# Fitting an antibody to a charged and aromatic site on acetone carboxylase

A surface that mixes aromatic rings with arginine and lysine asks two things of a binder: cover the greasy parts, and compensate any charge it takes out of water. That is the problem at this site on acetone carboxylase from Agrococcus, represented here by what may be a single domain. The binder is an antibody Fv. Every structure and effect on binding here is a structure prediction model's presumably sensible guess, and none has been measured.

Target sequence: MLDGGSGEARCSASGCGATAAHALHWRNPRIHSADRVKTWAACDEHRETLAAWLRSRGFPVTATAFGETVERIA

Starting Fv: VH: EVQLLQSGAELVRPGALVKLSCKASGFTIRDNGIHWVKQRPEQGLEWFGWIAPILDELIYDPKFQGKASITADTSSNTAYLQLSSLTSEDTAVYYCAGPSIGLIDMGYWGQGTSVTVSS VL: DVLMTQTPLSLPVSLGDQASISCRSSQSLLDSNGNNLLEWYLQKPGQSPKLLIYKASNRESGVPDRFSGSGSGTDFTLKISRVEAEDLGVYYCFQILKAPFTFGGGTKLEIK

Predicted starting complex, target first:
């Protein structure tokens, strides 16, 4: 099953099946307005790696505990 | 070495459906986005849409929404463009393109697939 | 949609001339990091397009240093310091700031 499609409590890193502890809320500003927020799940090990990947592409990212929501990212 | 190998030329009738392929080697489509670009005879380049499986993103130019269906098969490392209800306005060369620098640039291009719609 | 306007539509040159191609966007192409999300492509006759310049001024690998890009915001220029026969074709600017991503109408560089 694809990571991005399920919204499950598992880390979004490729090949990682660990339980998610964090949510990375992000958007692609070239496609999405500030109120269209997407979420990746992350374990402790991959939280920073996944956030860095998104930020390096110019995507704003806000991290929270898993299960929390963010409605807007500027 | 990165290559995008596109399927062969198509000669089709109006109203038909065609599915074009773009097989990548040297990078994975799952981790990179793929653009589709249209060029009508003796005309300029026209961006059609973009798919990025790793981001679960798929976007079309609104002018082509409903005409086109862009998909990717990450297990075969192949992107697809399906065109439906073909008319003479769909006669064009269709390119796929992928990034060489970031995620959204078009540093690598396929050779193009010619689609000719004739009655 | 971001409109991209190129001038001139046709640019006749003699080999060895300097060439200058203008691209103007209907809105700023600066992203939040200060990068201009503007690219230049060359399509030679019968070939696929080729990326020349990204982020307005950076040359892609393998592109000769006689090509230079400049400009910021809404006004961009591609210069070729000494035109060679292999440079002939149609040049396109392309914005990737906001979908739908859009090409300029093209500038044909051709021999006088």
């Amino acid at each position: 099953m694809l990571d991005g499609g399920s919204g499950e409590a598992r880390c979004s890193a490729s090949g990682c099946g660990a339980t998610a502890a964090h949510a990375l809320h992000w958007r692609n500003p070239r496609i999405h307005s500030a109120d269209r927020v997407k979420t990746w799940a992350a374990c402790d090990e991959h939280r920073e790696t996944l956030a860095a990947w998104l930020r390096s592409r110019g995507f704003p990212v806000t991290a929270t505990a898993f299960g929390e929501t963010v409605e807007r990212i500027a | 070495e990165v290559q995008l190998l596109q399927s062969g030329a198509e000669l089709v009738r109006p109203g038909a459906l065609v599915k074009l392929s773009c097989k990548a080697s040297g990078f994975t489509i799952r981790d990179n986005g793929i653009h589709w670009v249209k060029q009508r005879p003796e005309q300029g380049l026209e961006w059609f849409g973009w798919i990025a499986p790793i981001l679960d993103e798929l976007i079309y130019d609104p002018k082509f929404q409903g005409k086109a269906s862009i998909t990717a098969d990450t297990s075969s490392n192949t992107a697809y463009l399906q065109l439906s209800s073909l008319t003479s306005e769909d006669t064009a060369v269709y390119y796929c393109a992928g990034p060489s620098i970031g995620l959204i640039d078009m540093g690598y291009w396929g050779q193009g697939t010619s689609v000719t719609v004739s009655s | 949609d971001v409109l991209m306007t190129q001038t001139p539509l046709s640019l006749p040159v003699s080999l060895g001339d300097q060439a200058s191609i203008s691209c103007r966007s209907s809105q700023s192409l600066l992203d939040s990091n200060g990068n201009n999300l503007l690219e230049w492509y060359l399509q030679k006759p019968g070939q696929s397009p080729k990326l020349l310049i990204y982020k307005a001024s950076n040359r892609e690998s393998g592109v000769p240093d006689r090509f230079s890009g400049s400009g910021s915001g809404t006004d961009f220029t591609l210069k070729i310091s000494r035109v060679e026969a292999e440079d002939l074709g149609v040049y396109y600017c392309f914005q990737i700031l906001k979908a739908p991503f859009t090409f300029g109408g093209g500038t044909k560089l051709e021999i006088k």

Numbering runs sequentially along each chain, with binder residues marked heavy or light. At the start, CDR-H2 of the heavy chain lies against target W26, W40, W53 and F59, while CDR-H3 reaches target R57. Both chains meet the target loop from N28 to H32, with the light chain gathered around its R30. Each round makes one or more swaps in the parent sequence, meaning the best design so far, and is judged against it.

## Round 1: heavy I104V

Heavy I104, in CDR-H3, rests against target R30, and valine shortens it by one carbon. Predicted affinity decreases, so the parent sequence stays. The model cannot place the variant reliably, which leaves the cost of so small a swap unexplained.

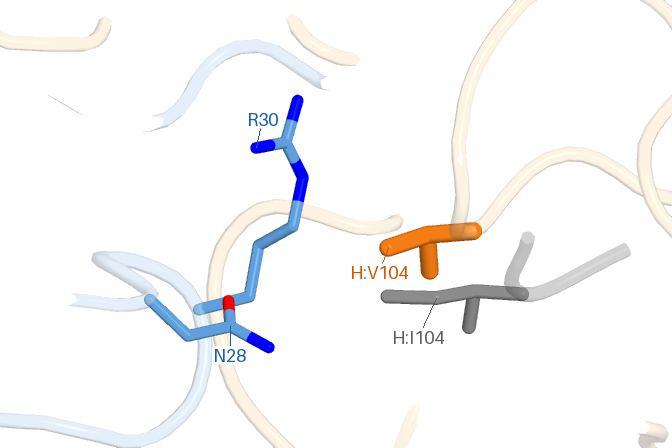
Heavy I104V near target N28 and R30, with the old side chain in gray, the new one in orange and target residues in blue. Throughout, dashed lines are the polar contacts of just the one model drawn; only those that persist from model to model count as bonds in the text.

## Round 2: heavy E57S and light L37Y

Heavy E57, in CDR-H2, forms a salt bridge with target K38, hydrogen-bonds to target N28 and touches target H32. Light L37, in CDR-L1, leans on target R30. With serine and tyrosine in their places, the Fv is a poorer predicted binder and is dropped.

No dependable pose emerges. Serine cannot replace the carboxylate's charge or reach, and tyrosine may crowd the arginine, so either swap could be responsible.

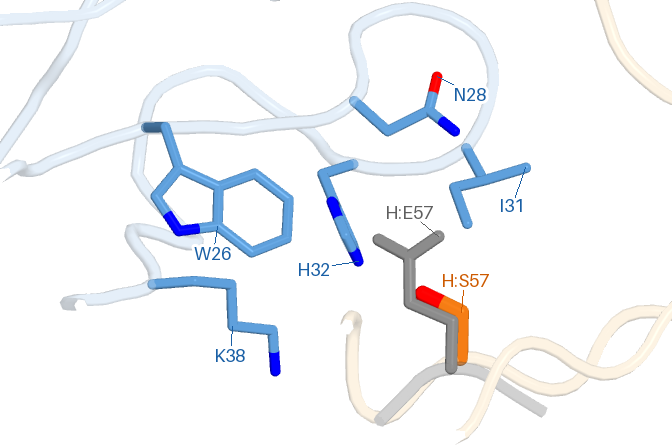
Heavy E57S among target W26, N28, I31, H32 and K38.

## Round 3: light L37R/A99H/F101P

All three positions meet target R30: light L37 and F101 lie against it, and light A99, in CDR-L3, shares a backbone-to-backbone hydrogen bond with it. By the model, the variant is less likely to bind, and the parent sequence stands.

Its placement is uncertain. An arginine beside the target's arginine could be repulsive, and proline removes an aromatic face while constraining the loop, but the swaps cannot be judged separately.

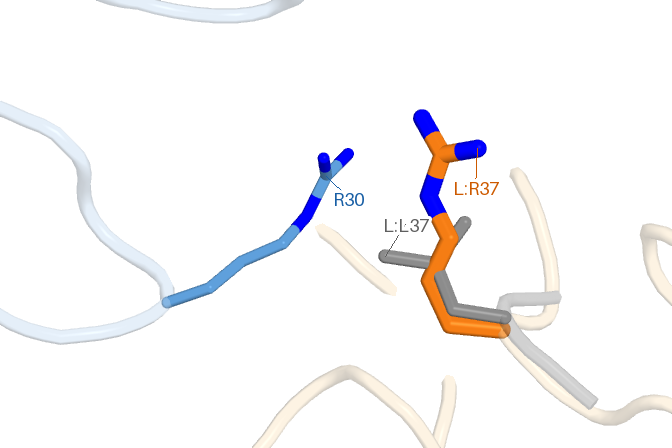
Light L37R beside target R30, with the variant laid onto the earlier design's pose.

## Round 4: light L97Q

Light L97, in CDR-L3, only grazes target P29 and R30. Swapping it for glutamine increases predicted affinity, and this becomes the parent sequence.

Glutamine grazes the same residues, so the contacts do not explain the gain. A polar amide may simply suit the edge of the interface better than leucine does.

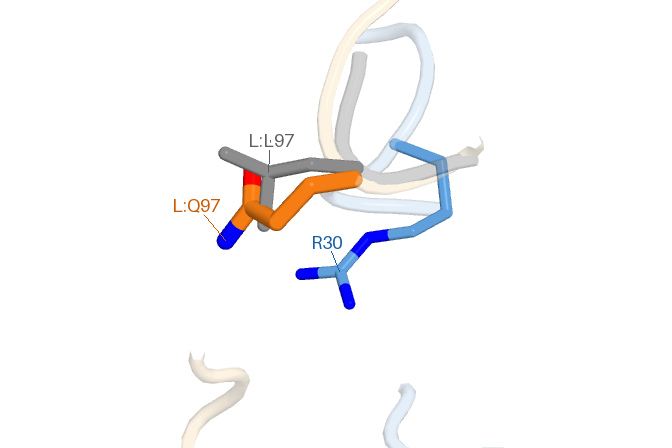
Light L97Q near target R30.

## Round 5: heavy W50V and light Q97R/K98Y

In the current parent sequence, heavy W50 of CDR-H2 just brushes target N28 and I31. Light Q97 and K98 skim target P29 and R30, and the lysine also reaches target H32. The variant is a much poorer predicted binder and is discarded.

There is no trustworthy pose to inspect. Since the old contacts are slight, the damage may be indirect, perhaps through loss of the tryptophan's support for nearby loops. Moving a positive charge along CDR-L3, close to target R30, could also matter.

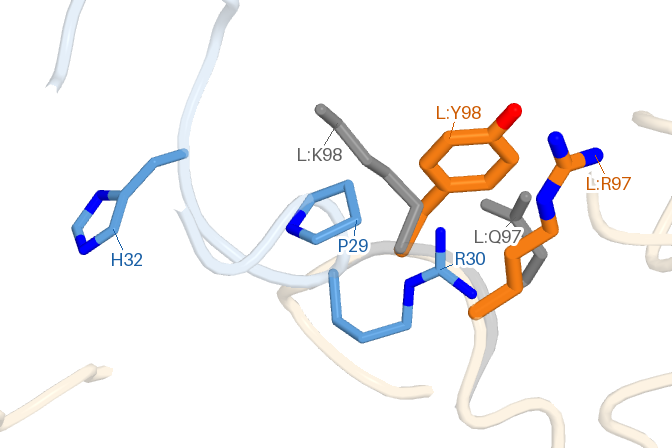
Light Q97R/K98Y near target P29, R30 and H32, with the variant laid onto the earlier design's pose.

## Round 6: heavy L55E and light D31Q/I96Q

Heavy L55, in CDR-H2, nestles among target W26, W40, W53 and F59, with a backbone hydrogen bond to target K38. Light D31 in CDR-L1, initially salt-bridged to target R30, now has only marginal contact with it, as does light I96 in CDR-L3. Predicted affinity decreases sharply, and none of the swaps is kept.

The model finds no convincing arrangement. Burying a carboxylate in an aromatic pocket is expensive, which makes heavy L55E the natural suspect, although it is not tested alone.

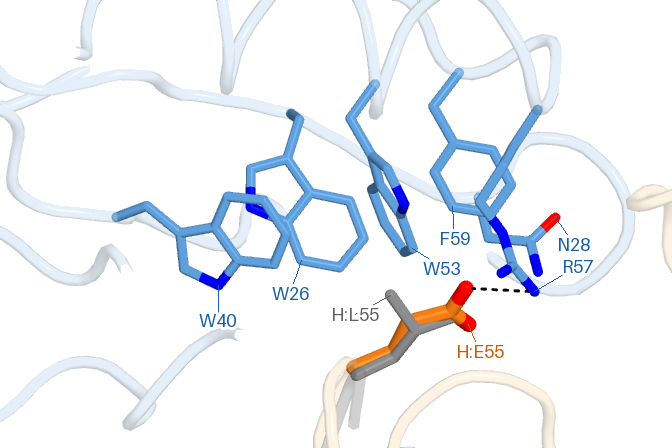
Heavy L55E with target W26, N28, W40, W53, R57 and F59.

## Round 7: heavy I101V and light I96D

Heavy I101, in CDR-H3, has no consistent target contact, and light I96 hardly reaches target R30. The pair of swaps gives a better predicted binder, and both enter the parent sequence.

Light D96 now forms a salt bridge and a backbone hydrogen bond with target R30, while heavy V101 still has no regular partner. Pairing a carboxylate with the guanidinium group is the likeliest reason for the gain, though the valine may contribute.

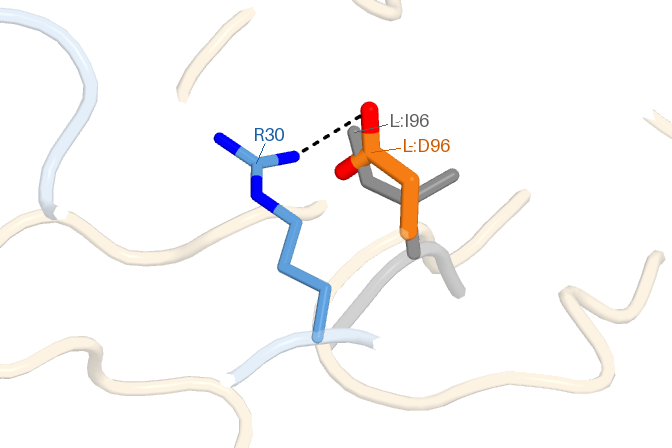
Light I96D beside target R30.

## Round 8: heavy I29V/A52S

Neither heavy I29 in CDR-H1 nor heavy A52 in CDR-H2 holds a lasting contact with the target. Predicted affinity is essentially unchanged, so the parent sequence is retained.

The new residues also stay clear of the target. Heavy I54 picks up a contact with target L2, to no evident benefit.

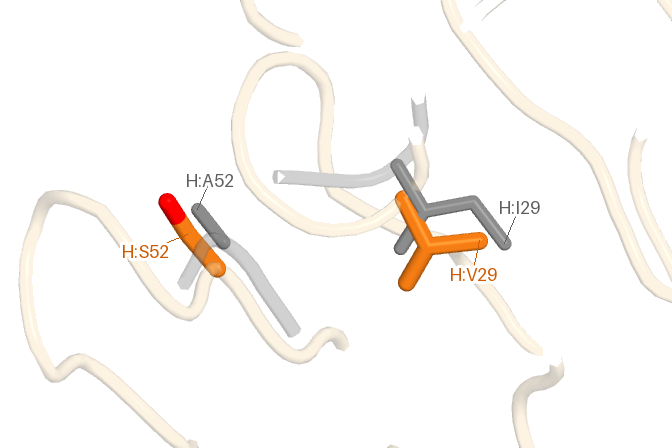
Heavy I29V/A52S, with no target residue close enough to be drawn.

## Round 9: heavy I54V

Heavy I54, in CDR-H2, sits against target W53. With valine there, the Fv is about as likely to bind, by the model, and the swap is not adopted.

Valine makes only glancing contacts with target M1, L2, W40 and W53. The closer fit of isoleucine against the tryptophan seems to be worth little in this background.

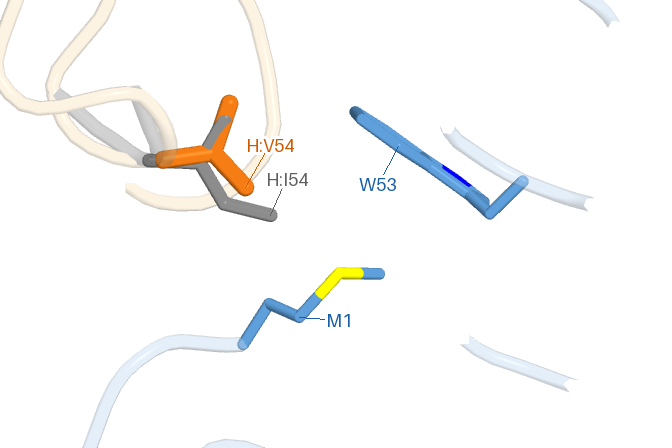
Heavy I54V near target M1 and W53.

## Round 10: heavy L103V and light F101L

Heavy L103, in CDR-H3, lies against target R57 and F59, while light F101, in CDR-L3, flanks target R30. The model makes this variant far less likely to bind, and it is set aside.

No reliable complex results. Both swaps stay hydrophobic but lose bulk, so shape probably matters at one position or both: valine has less reach, and leucine lacks a flat ring to offer an arginine.

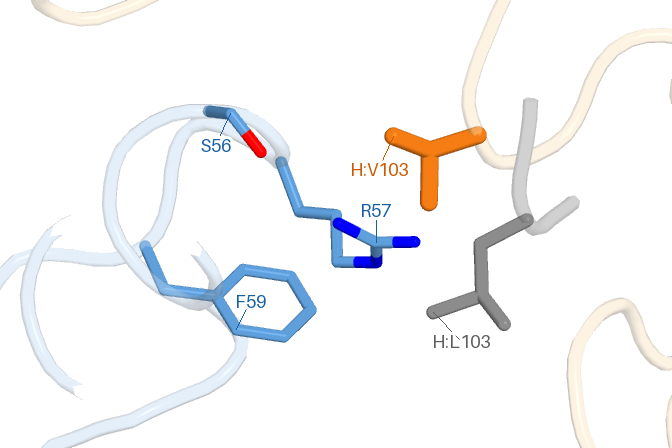
Heavy L103V near target S56, R57 and F59.

## Round 11: heavy R30K/G102L/D105G

Heavy R30 lies in CDR-H1, and heavy G102 and D105 in CDR-H3; none engages the target consistently. Predicted affinity increases, and all three swaps join the parent sequence.

Heavy L102 now rests on target R57, while the other two positions remain free. Hydrogen bonds appear from the heavy L103 backbone to target R30, and from light S32 and N33 to the backbones of target G58 and R55, respectively. In exchange, heavy L55 loses its packing with target W40, heavy E57 its salt bridge to target K38, and heavy I104 its close contact with target R30.

The Fv appears to reseat itself. Leucine against the arginine's aliphatic stem may help, as may a glycine that lets the loop bend, but the credit belongs to the set.

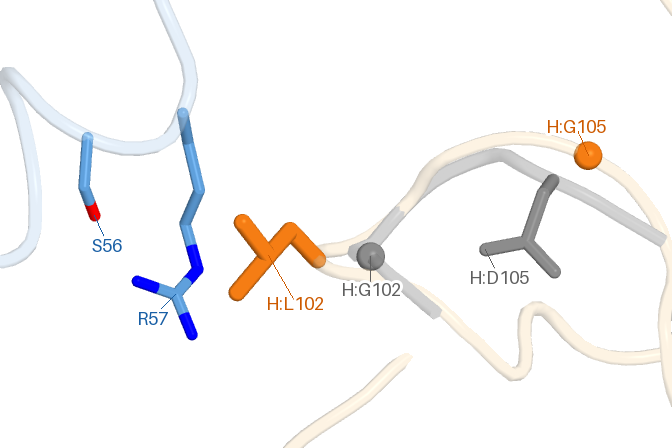
Heavy G102L/D105G near target S56 and R57.

## Round 12: heavy K30R/I54V/L102I

Heavy K30 has no regular target partner, heavy I54 contacts target W53, and heavy L102 contacts target R57. This combination is a far poorer predicted binder, and the parent sequence holds.

Heavy V54 now lies against target L2, and heavy R30 brushes target M1 and L2. Heavy I102 scarcely reaches target R57, and the hydrogen bonds from light S32 and N33 disappear. Since heavy I54V was neutral earlier and heavy K30R restores the original residue, suspicion falls on the β-branched isoleucine, though the swaps may act together.

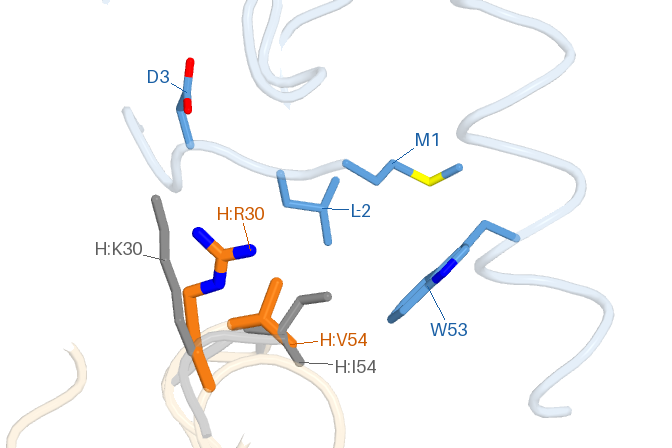
Heavy K30R/I54V with target M1, L2, D3 and W53.

## Round 13: light S32I/F101L

Light S32, in CDR-L1, hydrogen-bonds to the backbone of target G58, and light F101 still flanks target R30. Predicted affinity decreases steeply, so neither swap survives.

The pose is unresolved, but isoleucine has no hydroxyl with which to make serine's bond. Light F101L has now appeared in two large losses, which suggests that the ring matters without isolating its effect.

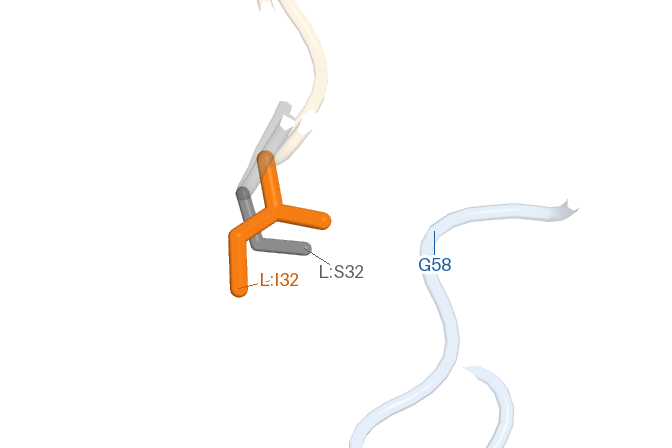
Light S32I beside target G58.

## Round 14: heavy D56Y and light D96G

Heavy D56, in CDR-H2, makes a backbone hydrogen bond to target K38, and light D96 holds target R30 by both backbone and side chain. The variant is less likely to bind, by the model, and is not carried forward.

Both backbone bonds persist, and the tyrosine settles against target K38 and W40. Heavy W50 and V101 gain contacts with target I31 and W53, respectively, and heavy E57 regains its salt bridge. Target R30, however, loses its salt bridge to light D96 and its hydrogen bond to heavy L103. Together with round 7, this suggests that securing that arginine outweighs the added packing.

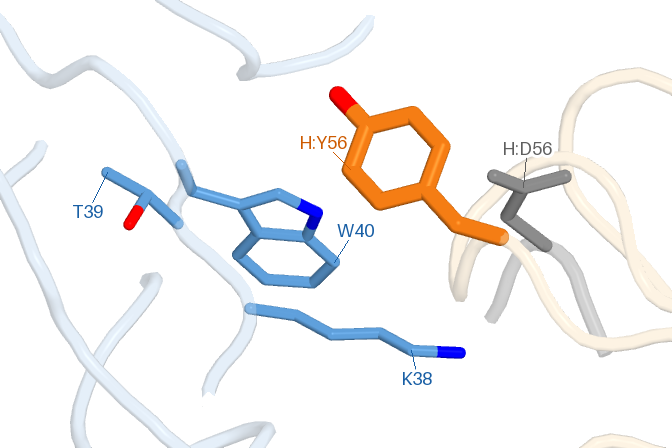
Heavy D56Y near target K38, T39 and W40.

## Round 15: heavy I104D and light E60F

Heavy I104 by now only skims target R30, and light E60, in CDR-L2, has no persistent target contact. The result is a better predicted binder and becomes the parent sequence.

Heavy D104 lightly touches target R57, and light F60 stays off the interface. Heavy L55 recovers target W40, while heavy E57 meets target W26 and restores its salt bridge with target K38. Heavy L102 leaves target R57, and heavy L103 loses its hydrogen bond to target R30.

An acid may suit these basic surroundings in a way that the valine of round 1 could not. Still, it forms no salt bridge, and an indirect effect of light F60 cannot be excluded.

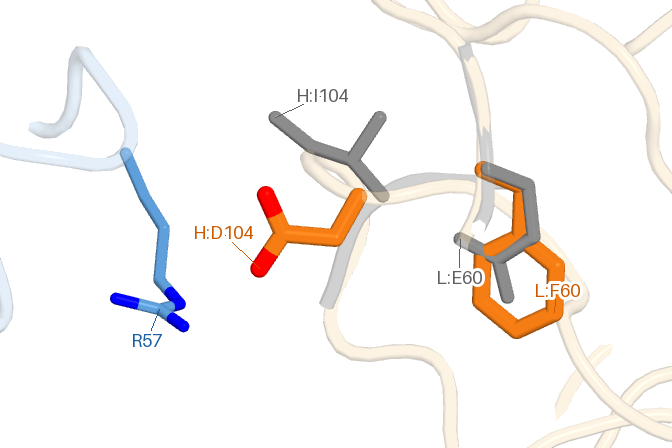
Heavy I104D and light E60F with target R57, the old binder laid onto the new pose.

## The resulting design

The best design is that of round 15, carrying heavy R30K/I101V/G102L/I104D/D105G and light E60F/I96D/L97Q. It is a far better predicted binder than the starting Fv, although its interface is modelled with only moderate confidence.

Final Fv: VH: EVQLLQSGAELVRPGALVKLSCKASGFTIKDNGIHWVKQRPEQGLEWFGWIAPILDELIYDPKFQGKASITADTSSNTAYLQLSSLTSEDTAVYYCAGPSVLLDGMGYWGQGTSVTVSS VL: DVLMTQTPLSLPVSLGDQASISCRSSQSLLDSNGNNLLEWYLQKPGQSPKLLIYKASNRFSGVPDRFSGSGSGTDFTLKISRVEAEDLGVYYCFQDQKAPFTFGGGTKLEIK

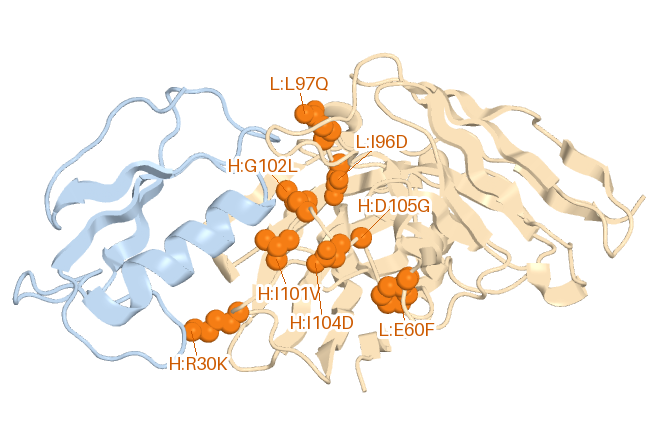
The whole final complex, with the target pale blue, the binder pale orange and side chains that differ from the start as orange spheres.

## What this target wants

The predictions favor enclosing target R30 with both charge and packing. Light D96 supplies the carboxylate, light L37 and heavy L102 supply hydrophobic walls, and the backbones of light D96, light A99 and heavy L102 add hydrogen bonds. Next door, target I31 is covered by residues including heavy I59 and light F101, where an aromatic ring seems preferable.

At the aromatic patch, they favor a leucine at heavy 55, with heavy I54 and V101 alongside on target W53, and a glutamate at heavy 57 to reach target N28 and K38. At the end of the target helix, heavy L103 lies against target R57, while the small polar light N33 bonds to the backbone of target R55 and S56.

The changes to avoid, inferred mostly from combined swaps, are putting charge in the aromatic pocket, crowding target R30 with arginines, removing the acids at heavy 57 or light 96, and making light 32 hydrophobic. Conservative swaps also deserve caution: designs that trade the CDR-H3 leucines for β-branched residues, or light F101 for leucine, are much poorer predicted binders.